Student: Which surface of the target, the molybdopterin synthase catalytic subunit, does this nanobody cover? These are the sequences.

Target: MVPRCQVEVLYFAKSAEIAGVRSETISVSQEIKALQLWNEIEARHPGNDMDEVEEKPKDIIKFTAENLSVDEVSQLVISPLCGAISLFVGTTRNNFEGKKVISLEYEAYLPMAENEIRKIYSDIRQKWPVKHIAVFHRLGLVPVSEASIIIAVSSAHRAASLEAVSYAIDTLKAKVPIWKKEIYEESSSSWKRNKECFWATDK

Starting binder: QLQLVESGGGLVQAGGSLRLSCTASGSVIKMGWFRQGPGKEREFVAYISWQIDITRYADSVKGRFTISRDNAKNTLYLQMNSLKSEDTAVYYCAARFVVDGELKMVWGKGTRVTVSS

Structure prediction before any mutation:
Amino acid sequence: MVPRCQVEVLYFAKSAEIAGVRSETISVSQEIKALQLWNEIEARHPGNDMDEVEEKPKDIIKFTAENLSVDEVSQLVISPLCGAISLFVGTTRNNFEGKKVISLEYEAYLPMAENEIRKIYSDIRQKWPVKHIAVFHRLGLVPVSEASIIIAVSSAHRAASLEAVSYAIDTLKAKVPIWKKEIYEESSSSWKRNKECFWATDK
Amino acid sequence: QLQLVESGGGLVQAGGSLRLSCTASGSVIKMGWFRQGPGKEREFVAYISWQIDITRYADSVKGRFTISRDNAKNTLYLQMNSLKSEDTAVYYCAARFVVDGELKMVWGKGTRVTVSS
């Protein structure tokens, strides 16, 4: 006759928390093996672990010529496990060095830019318990007040996503090979603006 | 280092068409066409992004010229339709590319287009 004992089972989710969202006490043999304990947990809660396993963290990168949508990017990082989404939206200002800007033009070398952004994602995940991360960057002309970049990070609680977004934008501006060119208002015509876009380089 | 080889220039009657080509020897971010007419400054014609669908045209050629690319052949094209005498120029291919994390630019030698009336 093998004695029995009470074991408090902490349910493990895909999240970083080892202690589960819920716990329960079950009665098992004192000599129960790990595999048998696992089987008893599954028998009590069939299918619950499948939902947790199916939601993998997403790392999303998009470069596009099209206008960026805050709603689109926000929807991509929603999770029932997250109580916070933090966003950074970079927009074109109408001034630079005392001159009136009418647009910015962005270029990138996508293989290098994507590789550097994935390094940022890896660094973020080592530092903060975030769930989903998205960076959308518009290329080509971005007129005044339009968005050139949206960064979205979801997390269980706001501190992780806020800090991760701040890190992401600062690091992206410092390390990711995305170039911009200011296009200034001129007294003559818009054809001069078009004439200068191809070869202008600002770092 | 990166080299550009243009072709396709020649003599054509007004209203005719020509297709210019430019092959790059290495990876590029953006390529484009410029032209220099007799007694004029070099002017922008069109460019295309190498990796996403961004194109731009000078107002003077919009609707008549079409820029395109074939990434497998690393080749830039300019289809020039409804040619006018004012399109007579030396046409230069240009490319932007990256070396050691820095953005660089290179020009081709040019190809002459002459539009006769």
């Amino acid at each position: 006759m093998v004695p029995r004992c009470q074991v408090e089972v902490l349910y493990f989710a895909k999240s970083a928390e080892i202690a589960g969202v819920r716990s329960e006490t079950i009665s098992v043999s004192q000599e129960i093996k790990a595999l048998q304990l696992w089987n008893e947990i599954e028998a009590r809660h069939p299918g619950n672990d499948m939902d947790e396993v199916e939601e993998k963290p997403k790392d999303i990168i998009k470069f596009t010529a099209e206008n960026l949508s805050v709603d689109e990017v926000s929807q991509l990082v929603i999770s029932p496990l997250c109580g916070a989404i933090s966003l950074f939206v970079g927009t074109t200002r109408n001034n630079f060095e005392g001159k009136k800007v009418i647009s910015l033009e962005y270029e990138a070398y996508l293989p290098m830019a994507e590789n550097e952004i994935r390094k940022i994602y890896s660094d973020i995940r080592q530092k903060w318990p975030v769930k989903h991360i998205a960076v959308f960057h518009r290329l080509g002309l971005v007129p005044v007040s339009e968005a050139s970049i949206i960064i979205a990070v979801s997390s269980a609680h706001r501190a992780a996503s806020l800090e991760a977004v701040s890190y992401a934008i600062d690091t992206l501006k410092a390390k990711v090979p995305i170039w911009k060119k200011e296009i200034y208002e001129e007294s003559s015509s818009s054809w001069k603006r078009n004439k200068e876009c191809f070869w202008a380089t600002d770092k | 280092q990166l080299q550009l080889v243009e072709s396709g220039g020649g003599l054509v009657q007004a209203g005719g068409s020509l297709r210019l080509s430019c092959t790059a020897s290495g990876s590029v971010i953006k390529m484009g066409w410029f032209r220099q007419g007799p007694g004029k400054e070099r002017e922008f014609v069109a460019y295309i992004s190498w990796q996403i669908d961004i194109t731009r045209y000078a107002d003077s050629v919009k609707g008549r010229f079409t820029i395109s690319r074939d990434n497998a052949k690393n080749t830039l094209y300019l289809q020039m339709n409804s040619l006018k005498s004012e399109d007579t120029a030396v046409y230069y291919c240009a490319a932007r590319f990256v070396v050691d994390g820095e953005l660089k630019m290179v020009w081709g030698k040019g190809t002459r287009v002459t539009v006769s009336s």

Tutor: It covers the target's acidic E105 and E107, aromatic Y109, W179, F198 and W199, and a nonpolar patch around L139. Numbering is sequential along each chain, not by antibody convention. The complexes are modelled and every outcome is predicted from them, not measured. Each design modifies the best so far, the incumbent.

Student: Weaker or stronger: the binder with Q51Y/V98F?

Tutor: Predicted to be far stronger, so it becomes the incumbent. Y51 gives up a hydrogen bond to the target's L110 backbone but keeps contact with Y109 and L110 and adds P111. F98 retains target Y109 and W179 and reaches M112 and P177. Larger rings plausibly cover more nonpolar surface, though this pair cannot apportion the credit.

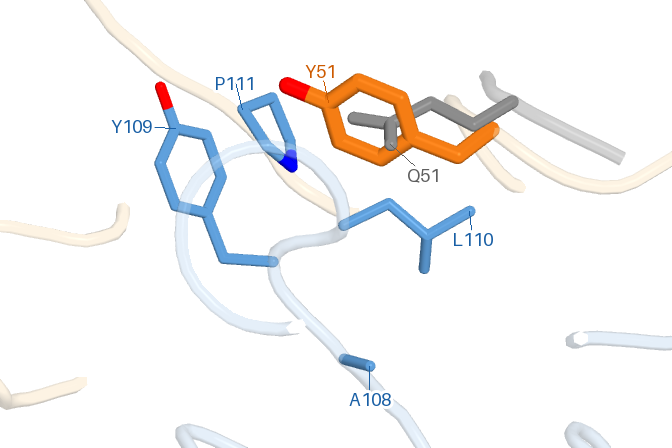
Q51Y beside target Y109, L110 and P111, with the old side chain gray, the new one orange and target residues blue. Each close-up shows one of several predicted models, with close polar atoms joined by dashes; some don't hold up in repeat predictions, and the text doesn't count them.

Student: Does I29L/Y47R improve recognition of the target?

Tutor: No, predicted recognition worsens. L29 keeps target Y109 and W179 but trades E107 for A108. R47 replaces a hydrogen bond to target E105 with a salt bridge. Either change could be responsible; a new charge pair guarantees no gain.

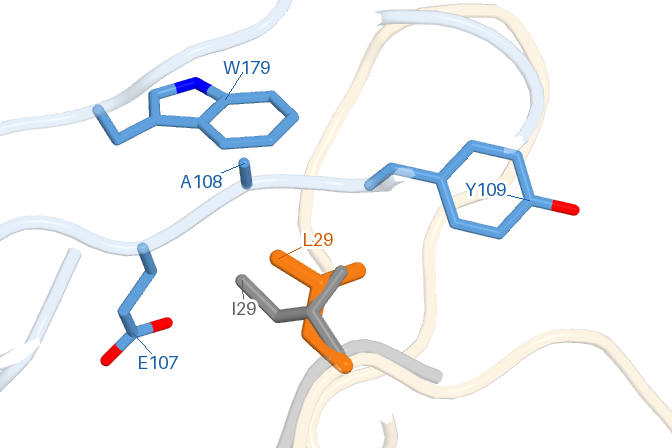
I29L beside target E107, A108, Y109 and W179.

Student: Any binding penalty from M31F?

Tutor: Yes, a predicted penalty. Both side chains only graze target W199. Elsewhere, hydrogen bonds to the target backbone appear, while binder I29, I52 and A94 lose contacts. The ring may disturb the binder's own packing.

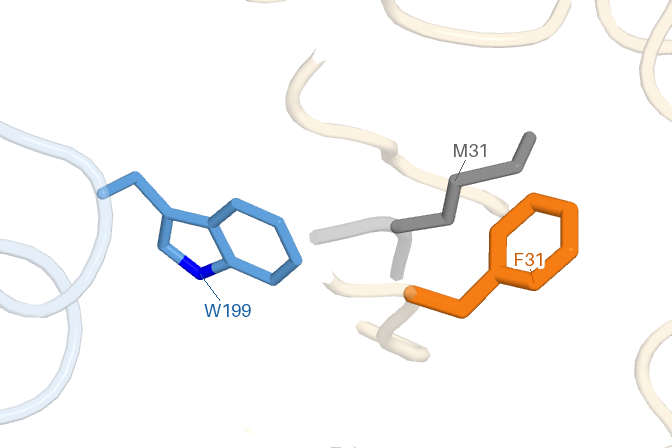
M31F near target W199.

Student: Compare Y51Q/F97V with the incumbent: which binds more tightly?

Tutor: The incumbent, by prediction. Q51 keeps target L110 but loses Y109 and P111, which suggests the tyrosine is useful. Position 97 has no consistent target contact either way, but could contribute indirectly.

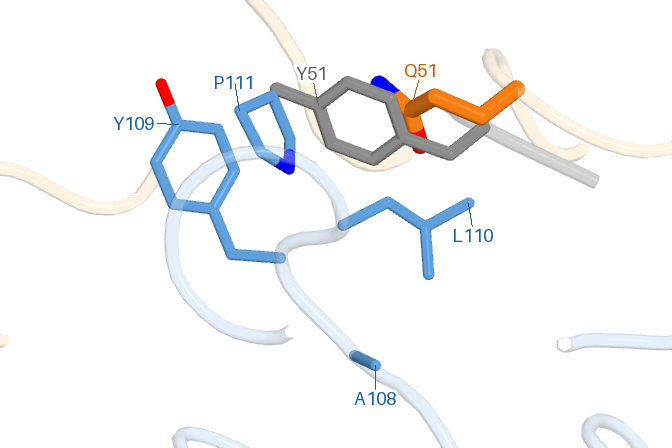
Y51Q beside target Y109, L110 and P111.

Student: Is the binder weaker or stronger with L103V?

Tutor: Stronger in the prediction, and this design takes over. Valine rests against target W179 as leucine does, and binder R96 gains packing with target E107. The shorter side chain may let its neighbours settle closer.

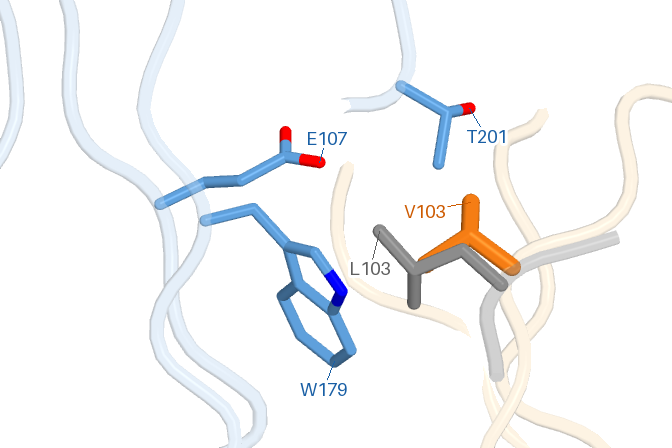
L103V with target E107, W179 and T201.

Student: Does F98V confer better recognition?

Tutor: No, computed recognition worsens. Valine keeps target Y109 but loses M112, P177 and W179. This isolates position 98 and supports the idea that the ring's reach matters.

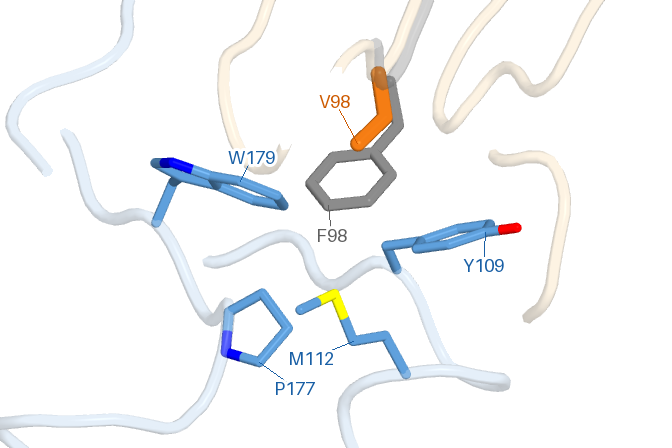
F98V with target Y109, M112, P177 and W179.

Student: Is there a binding penalty from V103Y?

Tutor: Yes, a large one is predicted. Tyrosine still meets target W179 and adds a hydrogen bond to the P177 backbone, but the binder shifts. Its I29 leaves target W179, and its R96 loses packing with target E107. The ring seems too bulky here.

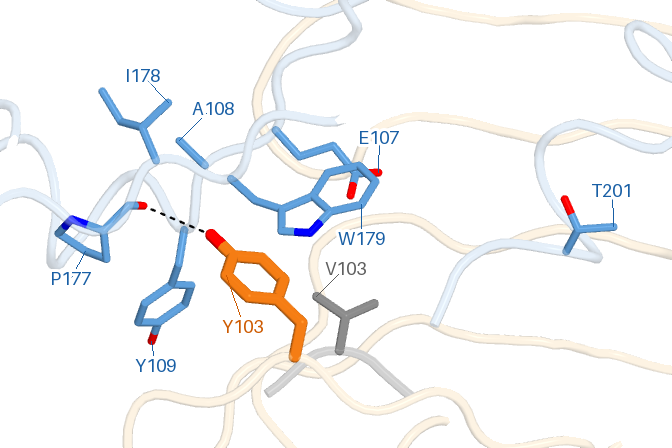
V103Y with target E107, Y109, P177 and W179.

Student: Which binds more tightly, the S27M variant or the incumbent?

Tutor: Neither; their predictions look equivalent, so the incumbent stays. Methionine loses serine's hydrogen bond to target Y109 but still lies against the ring, suggesting that bond is dispensable.

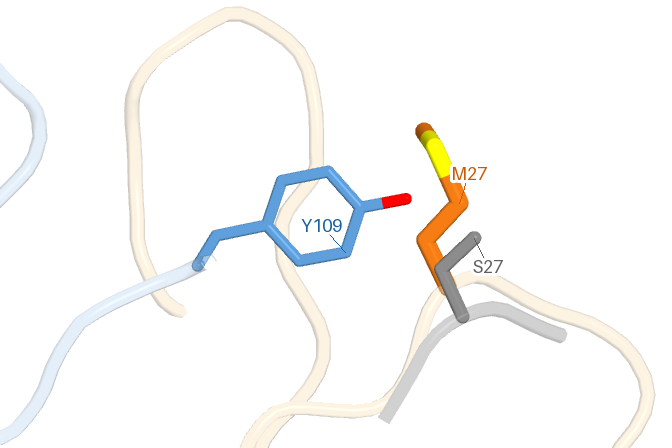
S27M beside target Y109.

Student: Weaker or stronger with I54L?

Tutor: Stronger as modelled, making this the incumbent. Both isomers touch target A65 and L139. Binder R96 gains a salt bridge to target D202, while binder S27 loses its hydrogen bond and F98 its contact with target P177. Leucine's shape may fit better, but these mixed contacts don't settle why.

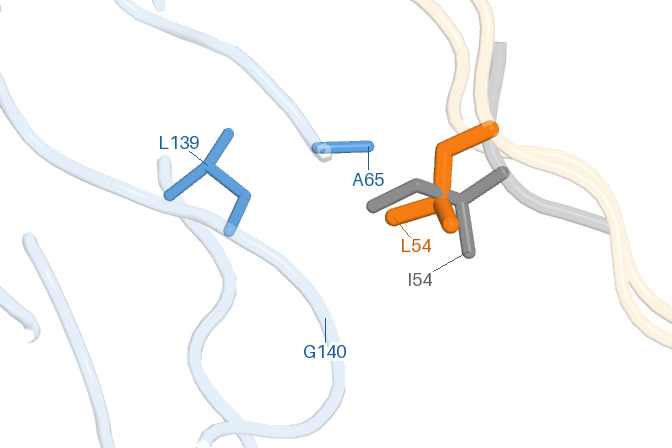
I54L beside target A65, L139 and G140.

Student: Does M105D improve recognition?

Tutor: No, predicted recognition is far worse. Methionine lies against target W199, whereas aspartate only brushes W199 and A200. Salt bridges from binder K30 to target E105 and binder R96 to target D202 also disappear. A short, charged side chain is probably poor cover for tryptophan.

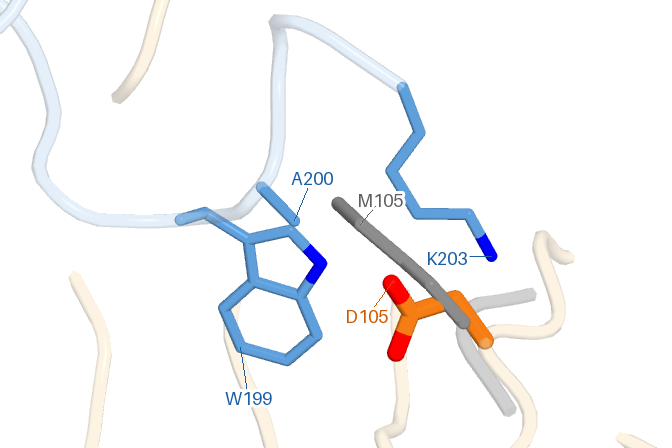
M105D with target W199, A200 and K203.

Student: Any binding cost from I29F/G101V?

Tutor: Yes, a large predicted cost. In the incumbent, I29 nestles against target E107, Y109 and W179, and binder G101 skims that tryptophan. The variant cannot be placed reliably on the target, so there are no new contacts to interpret, and neither change can be singled out.

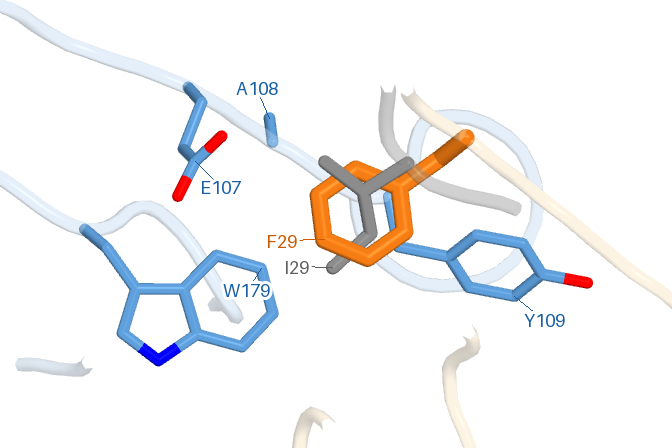
I29F with target E107, A108, Y109 and W179.

Student: Set S49G/M105D against the incumbent: which binds more tightly?

Tutor: The incumbent, by a wide predicted margin. Neither residue at 49 consistently meets the target. Here D105 touches and hydrogen-bonds to target W199, while binder L54 trades target L139 for G140. Since M105D fares very badly alone, it may account for this result too.

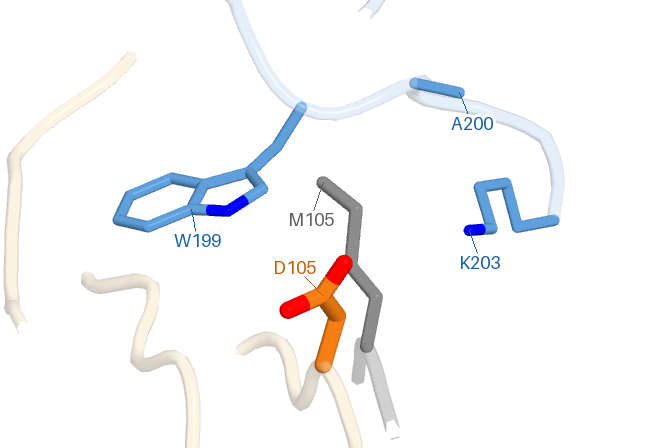
M105D, from the S49G/M105D design, with target W199, A200 and K203.

Student: Is binding weaker or stronger with V28I?

Tutor: Neither, by prediction, so V28 stays. Both residues sit at the fringe of target Y109, where an extra carbon presumably adds little. Contacts elsewhere show both gains and losses.

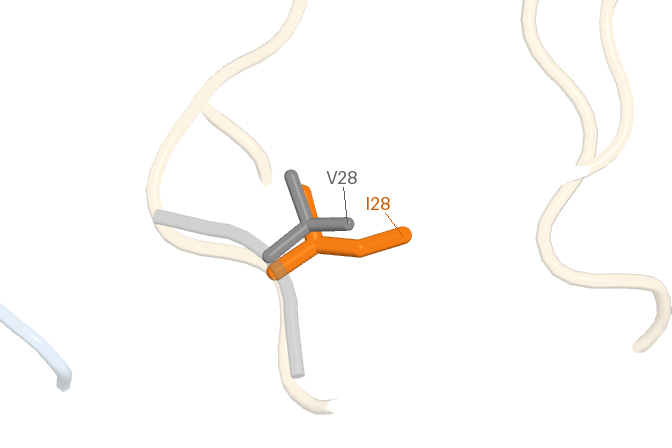
V28I, with no target residue near enough to be drawn.

Student: Does K30F give improved recognition?

Tutor: No, computed recognition falls sharply. Lysine forms salt bridges with target E105 and E107 and lies along F198 and W199. Phenylalanine touches E107 and W199 but cannot pair with the acids, so the lost charge is the likely cause.

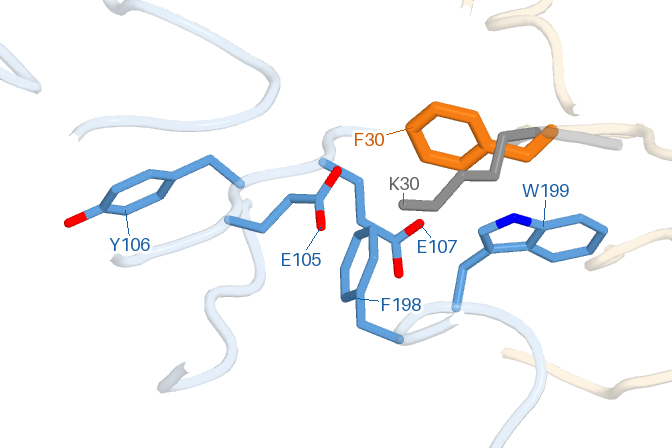
K30F with target E105, E107, F198 and W199.

Student: Any binding penalty from V103Y/M105Y?

Tutor: Yes, a heavy one is predicted. Binder V103 and M105 cover target W179 and W199 respectively, but with both tyrosines no dependable arrangement emerges. V103Y is very costly alone, so this says little about M105Y itself.

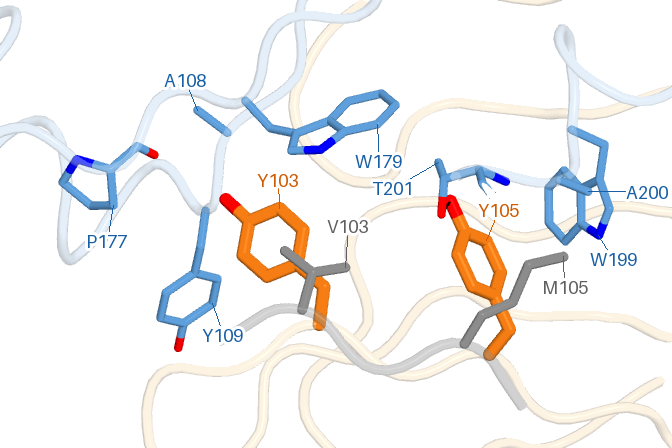
V103Y/M105Y with target Y109, P177, W179 and W199.

Student: Which design is best overall?

Tutor: The one carrying Q51Y/I54L/V98F/L103V. It is predicted to bind far better than the start, and its interface is modelled with confidence.

Its sequence: QLQLVESGGGLVQAGGSLRLSCTASGSVIKMGWFRQGPGKEREFVAYISWYIDLTRYADSVKGRFTISRDNAKNTLYLQMNSLKSEDTAVYYCAARFFVDGEVKMVWGKGTRVTVSS

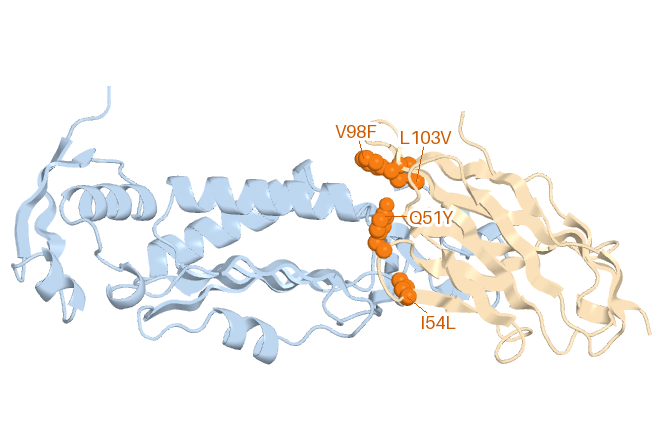
The whole final complex, with the target pale blue, the binder pale orange and the side chains changed from the start as orange spheres.

Student: So what does this target want from a binder?

Tutor: The predictions favor aromatic rings around target Y109: phenylalanine at binder position 98 and probably tyrosine at 51, though the latter never changes alone. They favor aliphatic side chains elsewhere, with L54 on target A65 and L139, a compact V103 on target W179, and M105 on target W199.

They also favor positive charge facing target E105 and E107. The evidence is clearest for binder K30, while binder R56 and R96 supply further modelled salt bridges. Binder I29 and Y47 are worth keeping, although they change only in pairs, and positions 27 and 28 tolerate the substitutions tried.

The predictions argue against a bulky ring at binder position 31 or 103, aspartate at 105, and swapping the charge at 30 for a ring. An added hydrogen bond or salt bridge is not expected to help if the surrounding packing suffers.